# Reading a nanobody interface on a GIY-YIG domain-containing protein

The surface this nanobody covers on its target, a GIY-YIG domain-containing protein, brings together helical side chains, a short stretch of strand and several loops, including one near the N-terminus. It mixes aromatic rings and prolines with glutamines and charged groups.

Target sequence: MNSGIAQPGKAEPQWYLYLLECQRGTYTGITNNLAKRYQAHCTGKGARYTRANPPIALLGAEPFEDRAAASRAEYQLKQQTPSQKRRWAKQWPIQLDAH

Starting nanobody: QVQLQESGGGLVQAGGSLRLSCAASGNISSNYRMGWYRQAPGKEREFVAAIGSGGYTRYADSVKGRFTISRDNAKNTVYLQMNSLKPEDTAVYYCASGFGDYWGQGTQVTVSS

Co-folded model of the target and the binder:
């Protein structure tokens, strides 16, 4: 599974909007390095929320060409209900150990 | 609020092709995201393909190389071009908005051997 394949004429993605499953709910964030950011969350170096509420899994990640686009999508996703966030994540399956 | 209407399903022989359409109407943002899912009898609904608001696409491994998702923003319509169809592709195909809050009614695709 590759989160970086673009339509013809699209630049390779540089940013991701992602959703983590945590012990008490979910965490929404953006990053330009998904593997490194997820590792930071898992080791207590990612965010105050995930240090207190450790991640269980990376549920999904949608690619974007730049930070501004990812940030606009992050704002939209954070306004959604937990079930809407989870449904969104299922459309964007991601595997950190592929390639 | 968004309404989604699928079309293009039908009966086709193995090796054939179909093109599904999902027309969206209502209160749609110009940068919407859409996905296709399918559900065969007695099975759970599974992800098929998605196109994000930025135009990036994703495919399930079982359809990669055979199916292509595309979008016509002027018509608020998303397409699923299905080539090299197999009996295993038989299912009701649904389109859904990117946050999963709106779903179409589904369109039946039946692939005979």
């Amino acid at each position: 599974m590759n989160s970086g394949i673009a339509q013809p004429g699209k630049a390779e993605p540089q940013w991701y909007l992602y959703l983590l499953e945590c012990q008490r709910g979910t965490y929404t964030g953006i990053t330009n390095n998904l593997a490194k950011r997820y590792q930071a969350h898992c080791t207590g170096k990612g965010a105050r929320y995930t240090r207190a509420n450790p991640p269980i899994a990376l549920l999904g990640a949608e690619p974007f060409e730049d930070r501004a686009a990812a940030s606009r999508a992050e704002y939209q996703l954070k306004q959604q209900t937990p079930s809407q966030k989870r449904r969104w994540a299922k459309q964007w399956p991601i595997q950190l150990d592929a390639h | 609020q968004v309404q989604l209407q699928e079309s293009g399903g039908g009966l086709v022989q193995a090796g054939g092709s179909l093109r599904l359409s999902c027309a969206a109407s209502g209160n749609i943002s110009s940068n919407y995201r859409m996905g296709w899912y399918r559900q065969a009898p007695g099975k759970e609904r599974e992800f098929v393909a998605a196109i994000g608001s930025g135009g990036y696409t994703r495919y399930a491994d079982s359809v990669k190389g055979r199916f292509t998702i595309s979008r016509d923003n002027a018509k608020n319509t998303v397409y699923l071009q299905m080539n090299s169809l197999k009996p295993e592709d038989t299912a009701v195909y649904y389109c859904a908005s990117g946050f999963g809050d709106y779903w179409g009614q589904g369109t039946q695709v039946t692939v005979s051997s």

Residues are numbered sequentially along each chain, without an antibody numbering scheme. All structures and binding effects described here come from prediction rather than measurement.

On the target, E62, P63 and F64 lie in a strand, with loop residues Q7, K10, A11, P13 and E65 also at the site. Helices supply A73, Q76, L77, Q84, R87, W88 and Q91, followed by W92 and P93 in a loop. Every substitution is made in the binder, and each design is compared with the reference, the best design up to that point.

## 1. Y56R

What happens when a tyrosine in CDR2 becomes arginine?

Prediction: Y56R scores far below the reference. The binder's Y56 hydrogen-bonds to the backbone of target A11 and packs against P13, P63, F64 and E65. With arginine, no reliable binding pose emerges. A flexible, charged chain probably cannot replace a flat ring among these prolines and the phenylalanine.

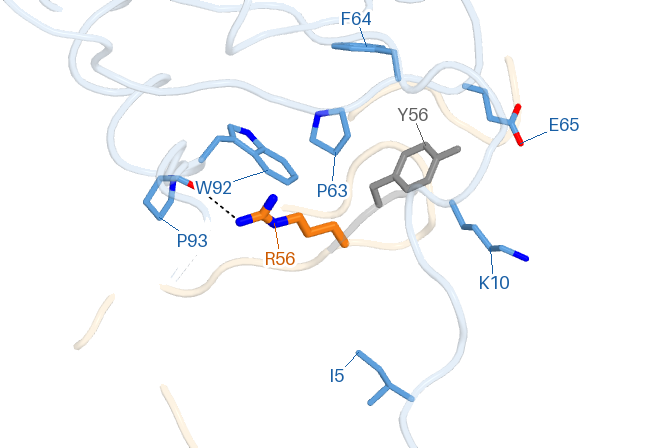
Y56R near target P63, F64 and E65, with the old side chain gray, the new one orange and target residues blue. The close-ups each come from a single predicted structure, whose polar contacts are dashed; the text follows the consensus of the predictions, so the two can differ.

## 2. T57V

How does the next CDR2 position respond to a methyl group in place of its hydroxyl?

Prediction: T57V scores about level with the reference. Threonine only grazes target Q7 and W92, and valine grazes W92 alone, so the hydroxyl appears to contribute little. Elsewhere, binder D101 loses its packing on target Q84. Threonine stays.

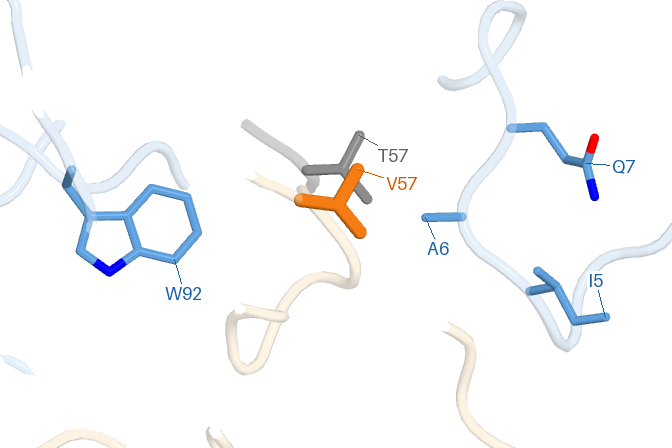
T57V beside target Q7 and W92.

## 3. T57I

And what of the larger isoleucine at the same position?

Prediction: The calculation has no clear preference. Isoleucine packs against target Q7, which threonine merely brushes, while binder D101 again leaves target Q84. The added contact brings no net benefit, and the reference is unchanged.

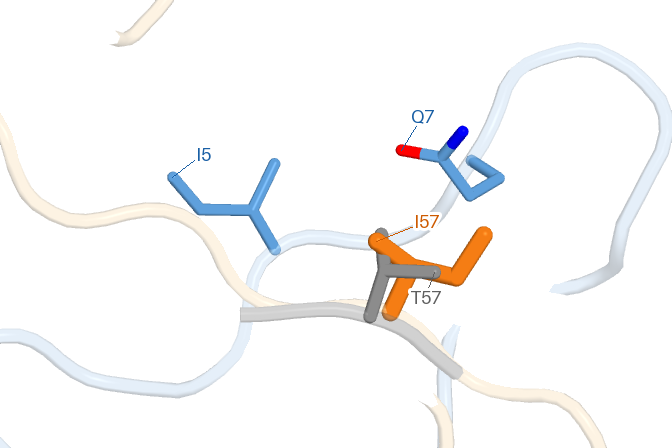
T57I with target I5 and Q7.

## 4. S97G

What follows from removing a serine side chain at the base of CDR3?

Prediction: S97G leaves the computed stability essentially unchanged. Serine has only a glancing contact with target Q91, and glycine has no persistent contact, so there seems to be little to lose. The reference keeps serine.

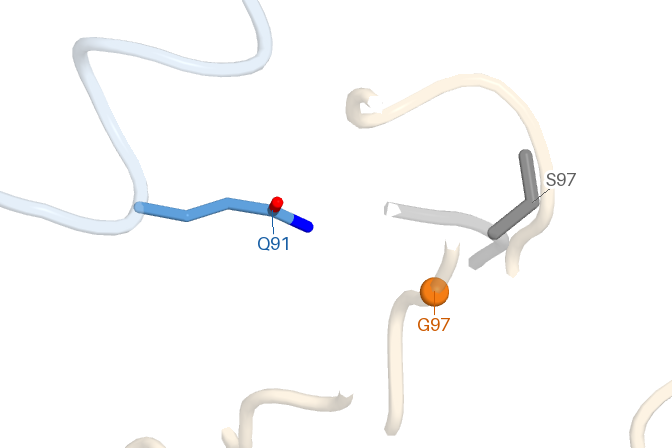
S97G and target Q91.

## 5. R58L

How does the complex respond when a CDR2 arginine becomes leucine?

Prediction: R58L is strongly disfavored by the calculation. The binder's R58 lies against target W92 and P93 and hydrogen-bonds to the P93 backbone. The leucine design cannot be placed on the target with confidence. Leucine offers no side-chain hydrogen bond and its branched shape may fit poorly, though neither explanation can be checked without a pose.

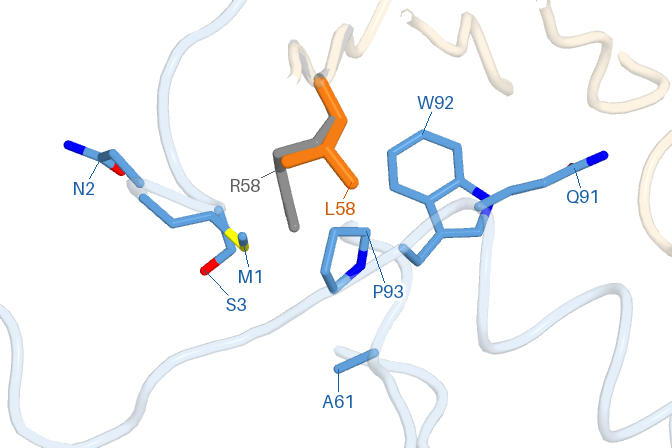
R58L laid onto the earlier design's pose, near target Q91, W92 and P93.

## 6. G100P

What does proline do in place of a CDR3 glycine?

Prediction: G100P is predicted to stabilize the complex and becomes the reference. Glycine makes a backbone hydrogen bond to target R87, whereas proline here only skims Q84 and Q91.

Other contacts shift. Binder R33 gains packing on target W88 and W92, and binder Y37 gains a hydrogen bond to Q91. Three binder-to-target contacts disappear: F47 with P93, S53 with E62, and D101 with Q84. Because proline restricts the backbone, the benefit may come from holding CDR3 in a useful shape.

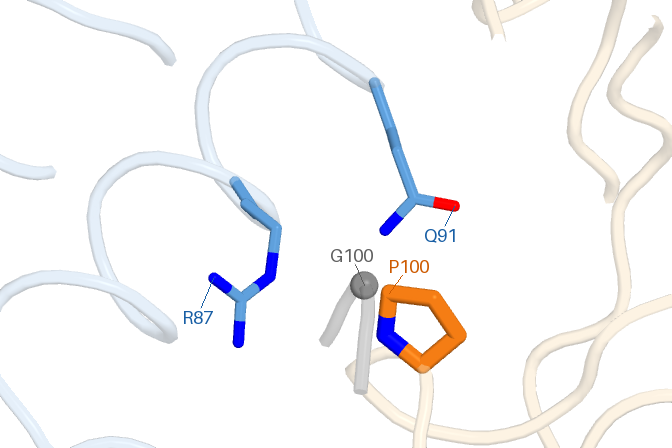
G100P with target R87 and Q91.

## 7. R58S

With P100 in place, what happens when position 58 becomes serine?

Prediction: R58S scores above the reference and is carried forward. In the reference, arginine packs on target P63, W92 and P93 but no longer shows its hydrogen bond. Serine keeps the W92 contact and hydrogen-bonds to the Q91 backbone, although binder R33 loses its packing on W88 and W92.

A small polar group that reaches the target backbone seems to suit this spot. That would also fit the leucine result, though leucine is tested before P100 is introduced.

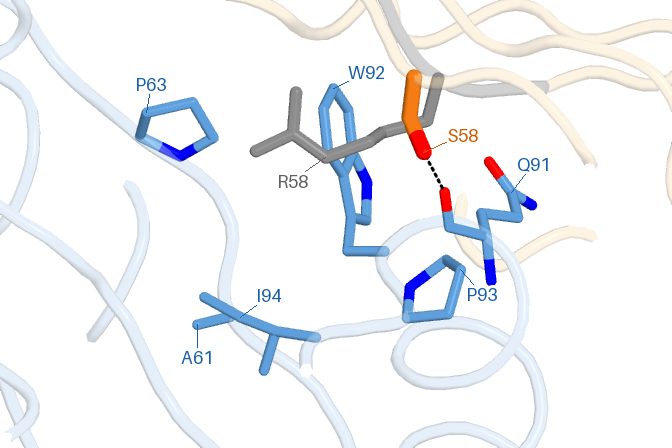
R58S near target P63, Q91, W92 and P93.

## 8. G54S and S58R

What comes of adding a serine at CDR2 position 54 while restoring arginine at 58?

Prediction: The pair is disfavored by the calculation. G54 has no persistent target contact in this reference, and S54 packs on target F64. Arginine at 58 contacts P63 and W92 but gives up serine's hydrogen bond to Q91. Undoing the previous substitution could account for the decline, so the effect of G54S remains unresolved.

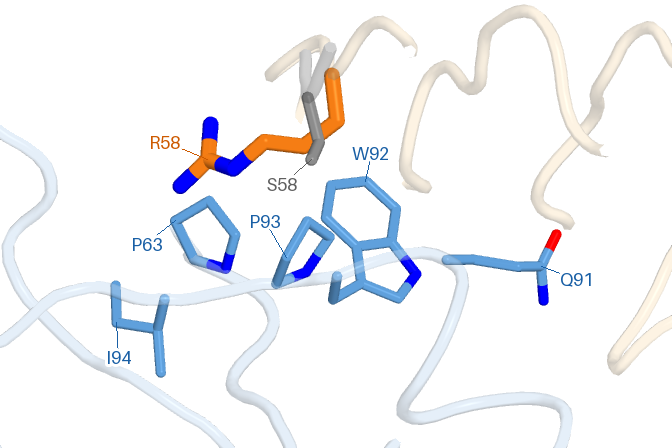
S58R with target P63, Q91, W92 and P93.

## 9. G54M

How does position 54 take a methionine, with nothing else altered?

Prediction: G54M is predicted to destabilize the complex. Methionine packs on target F64 and E65, where glycine makes no lasting contact, so the contacts alone do not explain the result. The CDR2 turn may need backbone angles that glycine adopts most easily.

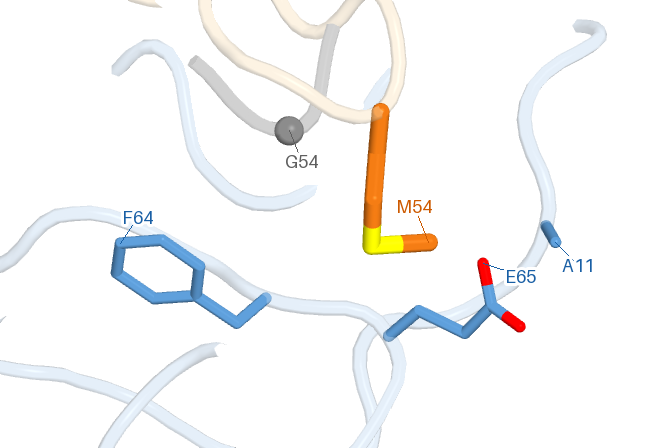
G54M beside target A11, F64 and E65.

## 10. G52S and S58G

What if CDR2 gains a serine at 52 and loses one at 58?

Prediction: This design scores below the reference. S52 packs on target W92, where glycine only brushes E62 and W92. G58 loses the hydrogen bond to Q91 and retains just faint contacts with M1, Q91 and W92.

Binder R33 and P100 gain packing on target W88 and R87, respectively, while binder D101 loses a hydrogen bond to Q84. Crowding at 52 and the missing hydroxyl at 58 are both plausible causes, and this design cannot separate them.

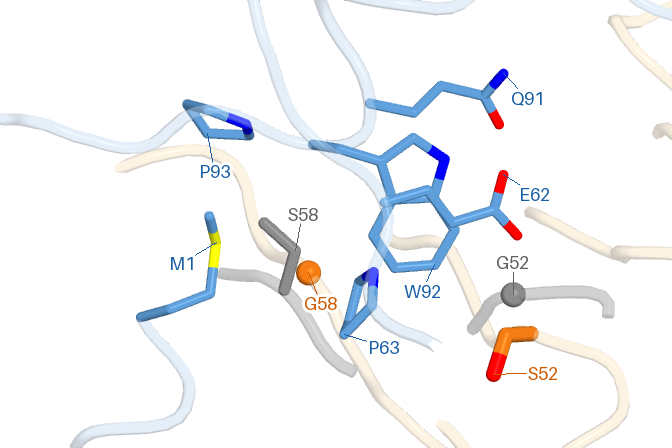
S58G and G52S among target E62, Q91, W92 and P93.

## 11. G52E

What does glutamate do at position 52 on its own?

Prediction: The calculation strongly disfavors G52E. Glycine sits just within reach of target E62 and W92, and the glutamate design yields no dependable pose. A larger side chain may be short of room here, and this one would also bring negative charge close to E62.

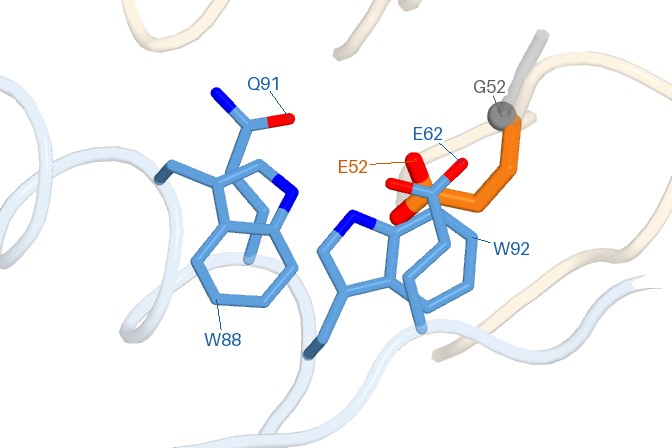
G52E superimposed on the earlier design's pose, with target E62, W88, Q91 and W92.

## 12. Y56H and D101G

How does a design fare with histidine at 56 in CDR2 and glycine at 101 in CDR3?

Prediction: It scores far below the reference. There, Y56 bonds to the backbone of target A11 and packs on P13, P63, F64 and E65, while D101 hydrogen-bonds to Q84. The new design has no trustworthy pose. Histidine's smaller ring may fall short of tyrosine's reach, but D101G also removes a polar contact, so neither substitution can be singled out.

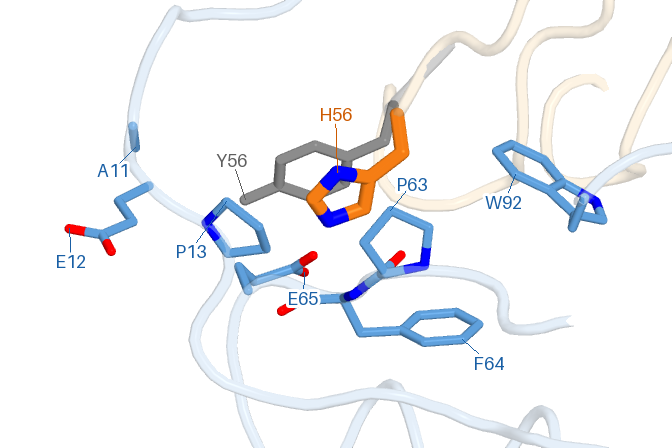
Y56H placed on the earlier design's pose, near target A11, P13, P63, F64 and E65.

## 13. I51P

What is the effect of a proline at the start of CDR2?

Prediction: I51P is predicted to destabilize the complex. Isoleucine and proline both make only marginal contact with target W92, and binder S53 gains packing on F64. These contacts do not account for the loss. Proline may disturb the strand leading into the loop, since it lacks a backbone NH.

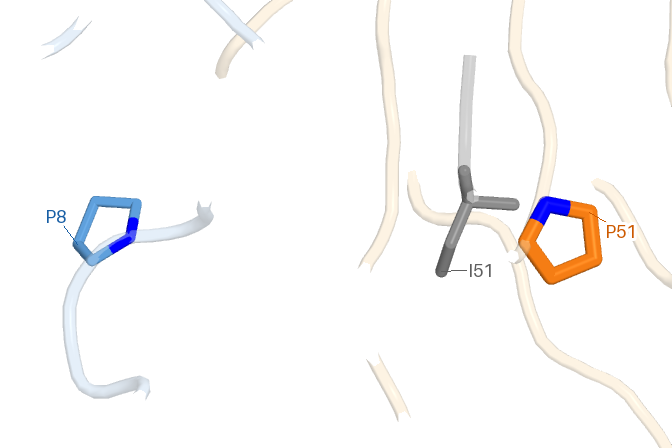
I51P with target P8.

## 14. I28T and S53L

What happens with threonine at 28 in CDR1 and leucine at 53 in CDR2?

Prediction: The calculation favors the pair, which becomes the reference. Neither residue at 28 contacts the target consistently. At 53, serine only skirts target E62 and F64, whereas leucine packs on F64 and A73 and makes a backbone hydrogen bond to E62.

Binder R33 also regains target W88, and binder F99 adds packing on Q84 and a backbone-to-backbone hydrogen bond with W88. Leucine's fit against a nonpolar patch is an attractive explanation, but neither substitution is tested alone.

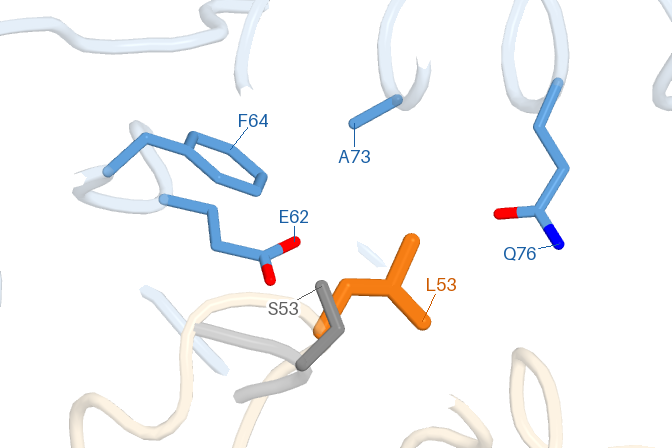
S53L near target E62, F64, A73 and Q76.

## 15. G55W

How does the CDR2 turn respond to tryptophan at 55?

Prediction: G55W is neither favored nor disfavored. Like glycine, tryptophan makes only light contact with target Q7 and K10. The large ring probably points mostly into solvent, and the reference keeps glycine.

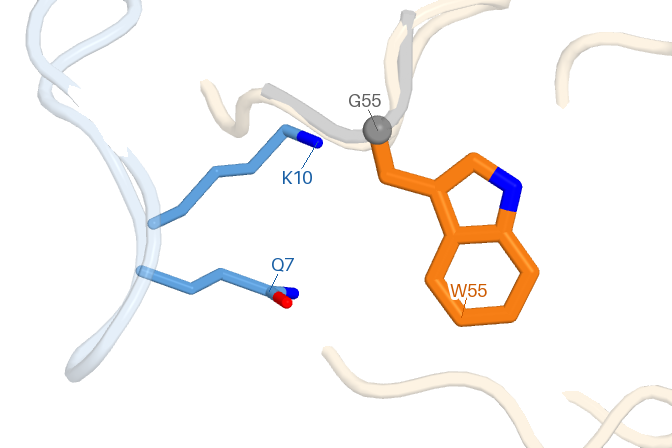
G55W beside target Q7 and K10.

## 16. L53N

What changes when leucine 53 becomes asparagine, similar in size but polar?

Prediction: L53N scores about the same as the reference. Asparagine keeps the packing on target F64, gives up A73 and the bond to E62, and hydrogen-bonds to the E65 backbone.

Binder Y32 gains contact with target F64, binder A50 shifts from Q91 to W92, and hydrogen bonds from binder R33 to Q76 and binder P100 to R87 disappear. The exchanges appear to balance, suggesting that position 53 need not be hydrophobic. Leucine is retained.

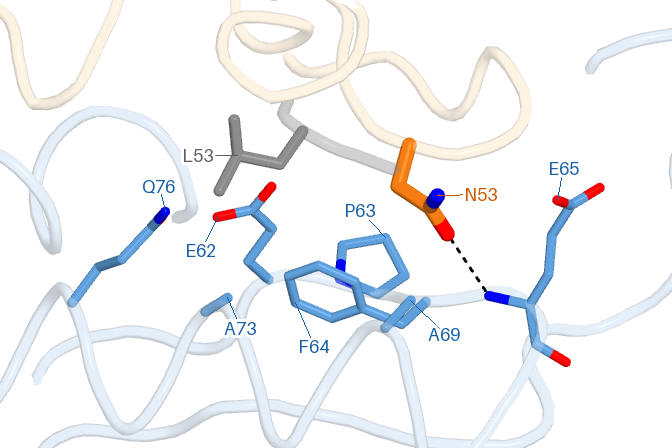
L53N with target E62, F64, E65 and A73.

## 17. G55A

What about a single methyl group at position 55?

Prediction: G55A has no clear effect on predicted stability. Alanine grazes target Q7 and K10, just as glycine does. Small and large side chains thus appear equally tolerated here, and the reference stands.

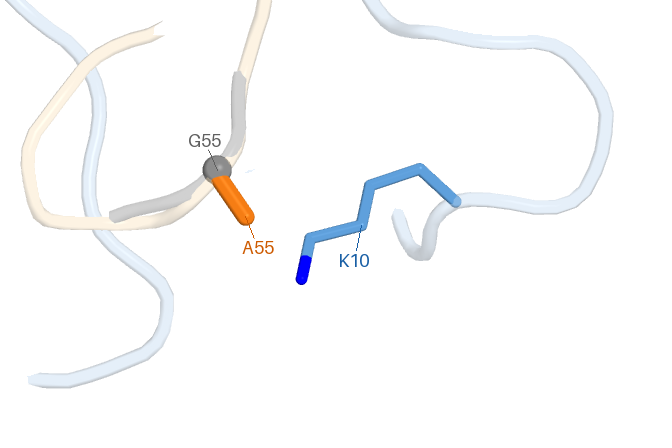
G55A and target K10.

## 18. Y56V

What results from placing a compact hydrophobic valine at 56?

Prediction: Y56V is predicted to destabilize the complex severely. Tyrosine spans target K10, P13, P63, F64 and E65 and hydrogen-bonds to the A11 backbone, while valine leaves the pose undetermined. Taken with the other designs at 56, this suggests that the site needs tyrosine's combination of reach, flat surface and hydroxyl.

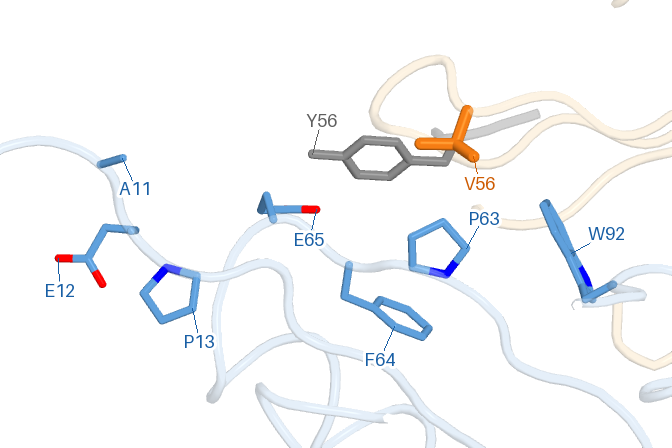
Y56V overlaid on the earlier design's pose, among target A11, P13, P63, F64 and E65.

## What this target wants from a binder

The best design overall is design 14, carrying I28T, S53L, R58S and G100P. It scores far above the starting nanobody, and its interface is predicted with confidence.

Final nanobody: QVQLQESGGGLVQAGGSLRLSCAASGNTSSNYRMGWYRQAPGKEREFVAAIGLGGYTSYADSVKGRFTISRDNAKNTVYLQMNSLKPEDTAVYYCASGFPDYWGQGTQVTVSS

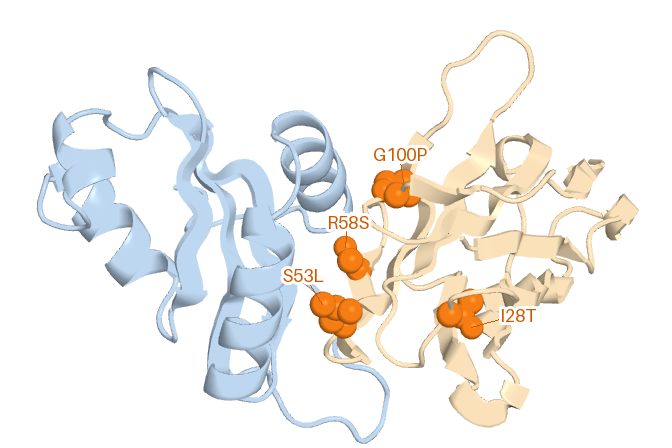
The whole final complex, with the target pale blue, the binder pale orange and side chains that differ from the start as orange spheres.

In CDR2, the predictions favor tyrosine at 56, covering the target's P13 and P63–E65 patch and bonding to the A11 backbone. They favor a small hydroxyl-bearing residue at 58, beside target Q91 and W92, and a medium-sized side chain against F64 at 53, where leucine and asparagine do about equally well. Glycine is preferred at 52 and at 54, whose backbone bonds to target K10 in the final model. Positions 55, 57 and 97 tolerate the substitutions tried without gaining from them.

In CDR3, the calculation favors proline at 100, whose backbone bonds to target R87 in the final model. Beside it, the ring of F99 packs among target Q76, L77, Q80, Q84 and W88, and the acidic D101 pairs with R87 and Q84. The basic R33 of CDR1 forms a salt bridge with target E62, while binder Y37, F47 and A50 surround Q91. Apart from proline, these roles rest on modelled contacts, since none of these residues is substituted alone.

The predictions argue against replacing Y56, placing leucine at 58, adding glutamate at 52 or methionine at 54, and putting proline at 51. Extra contact is not always rewarded: the favored designs appear to combine a suitable loop shape with hydrogen bonds to the target's backbone.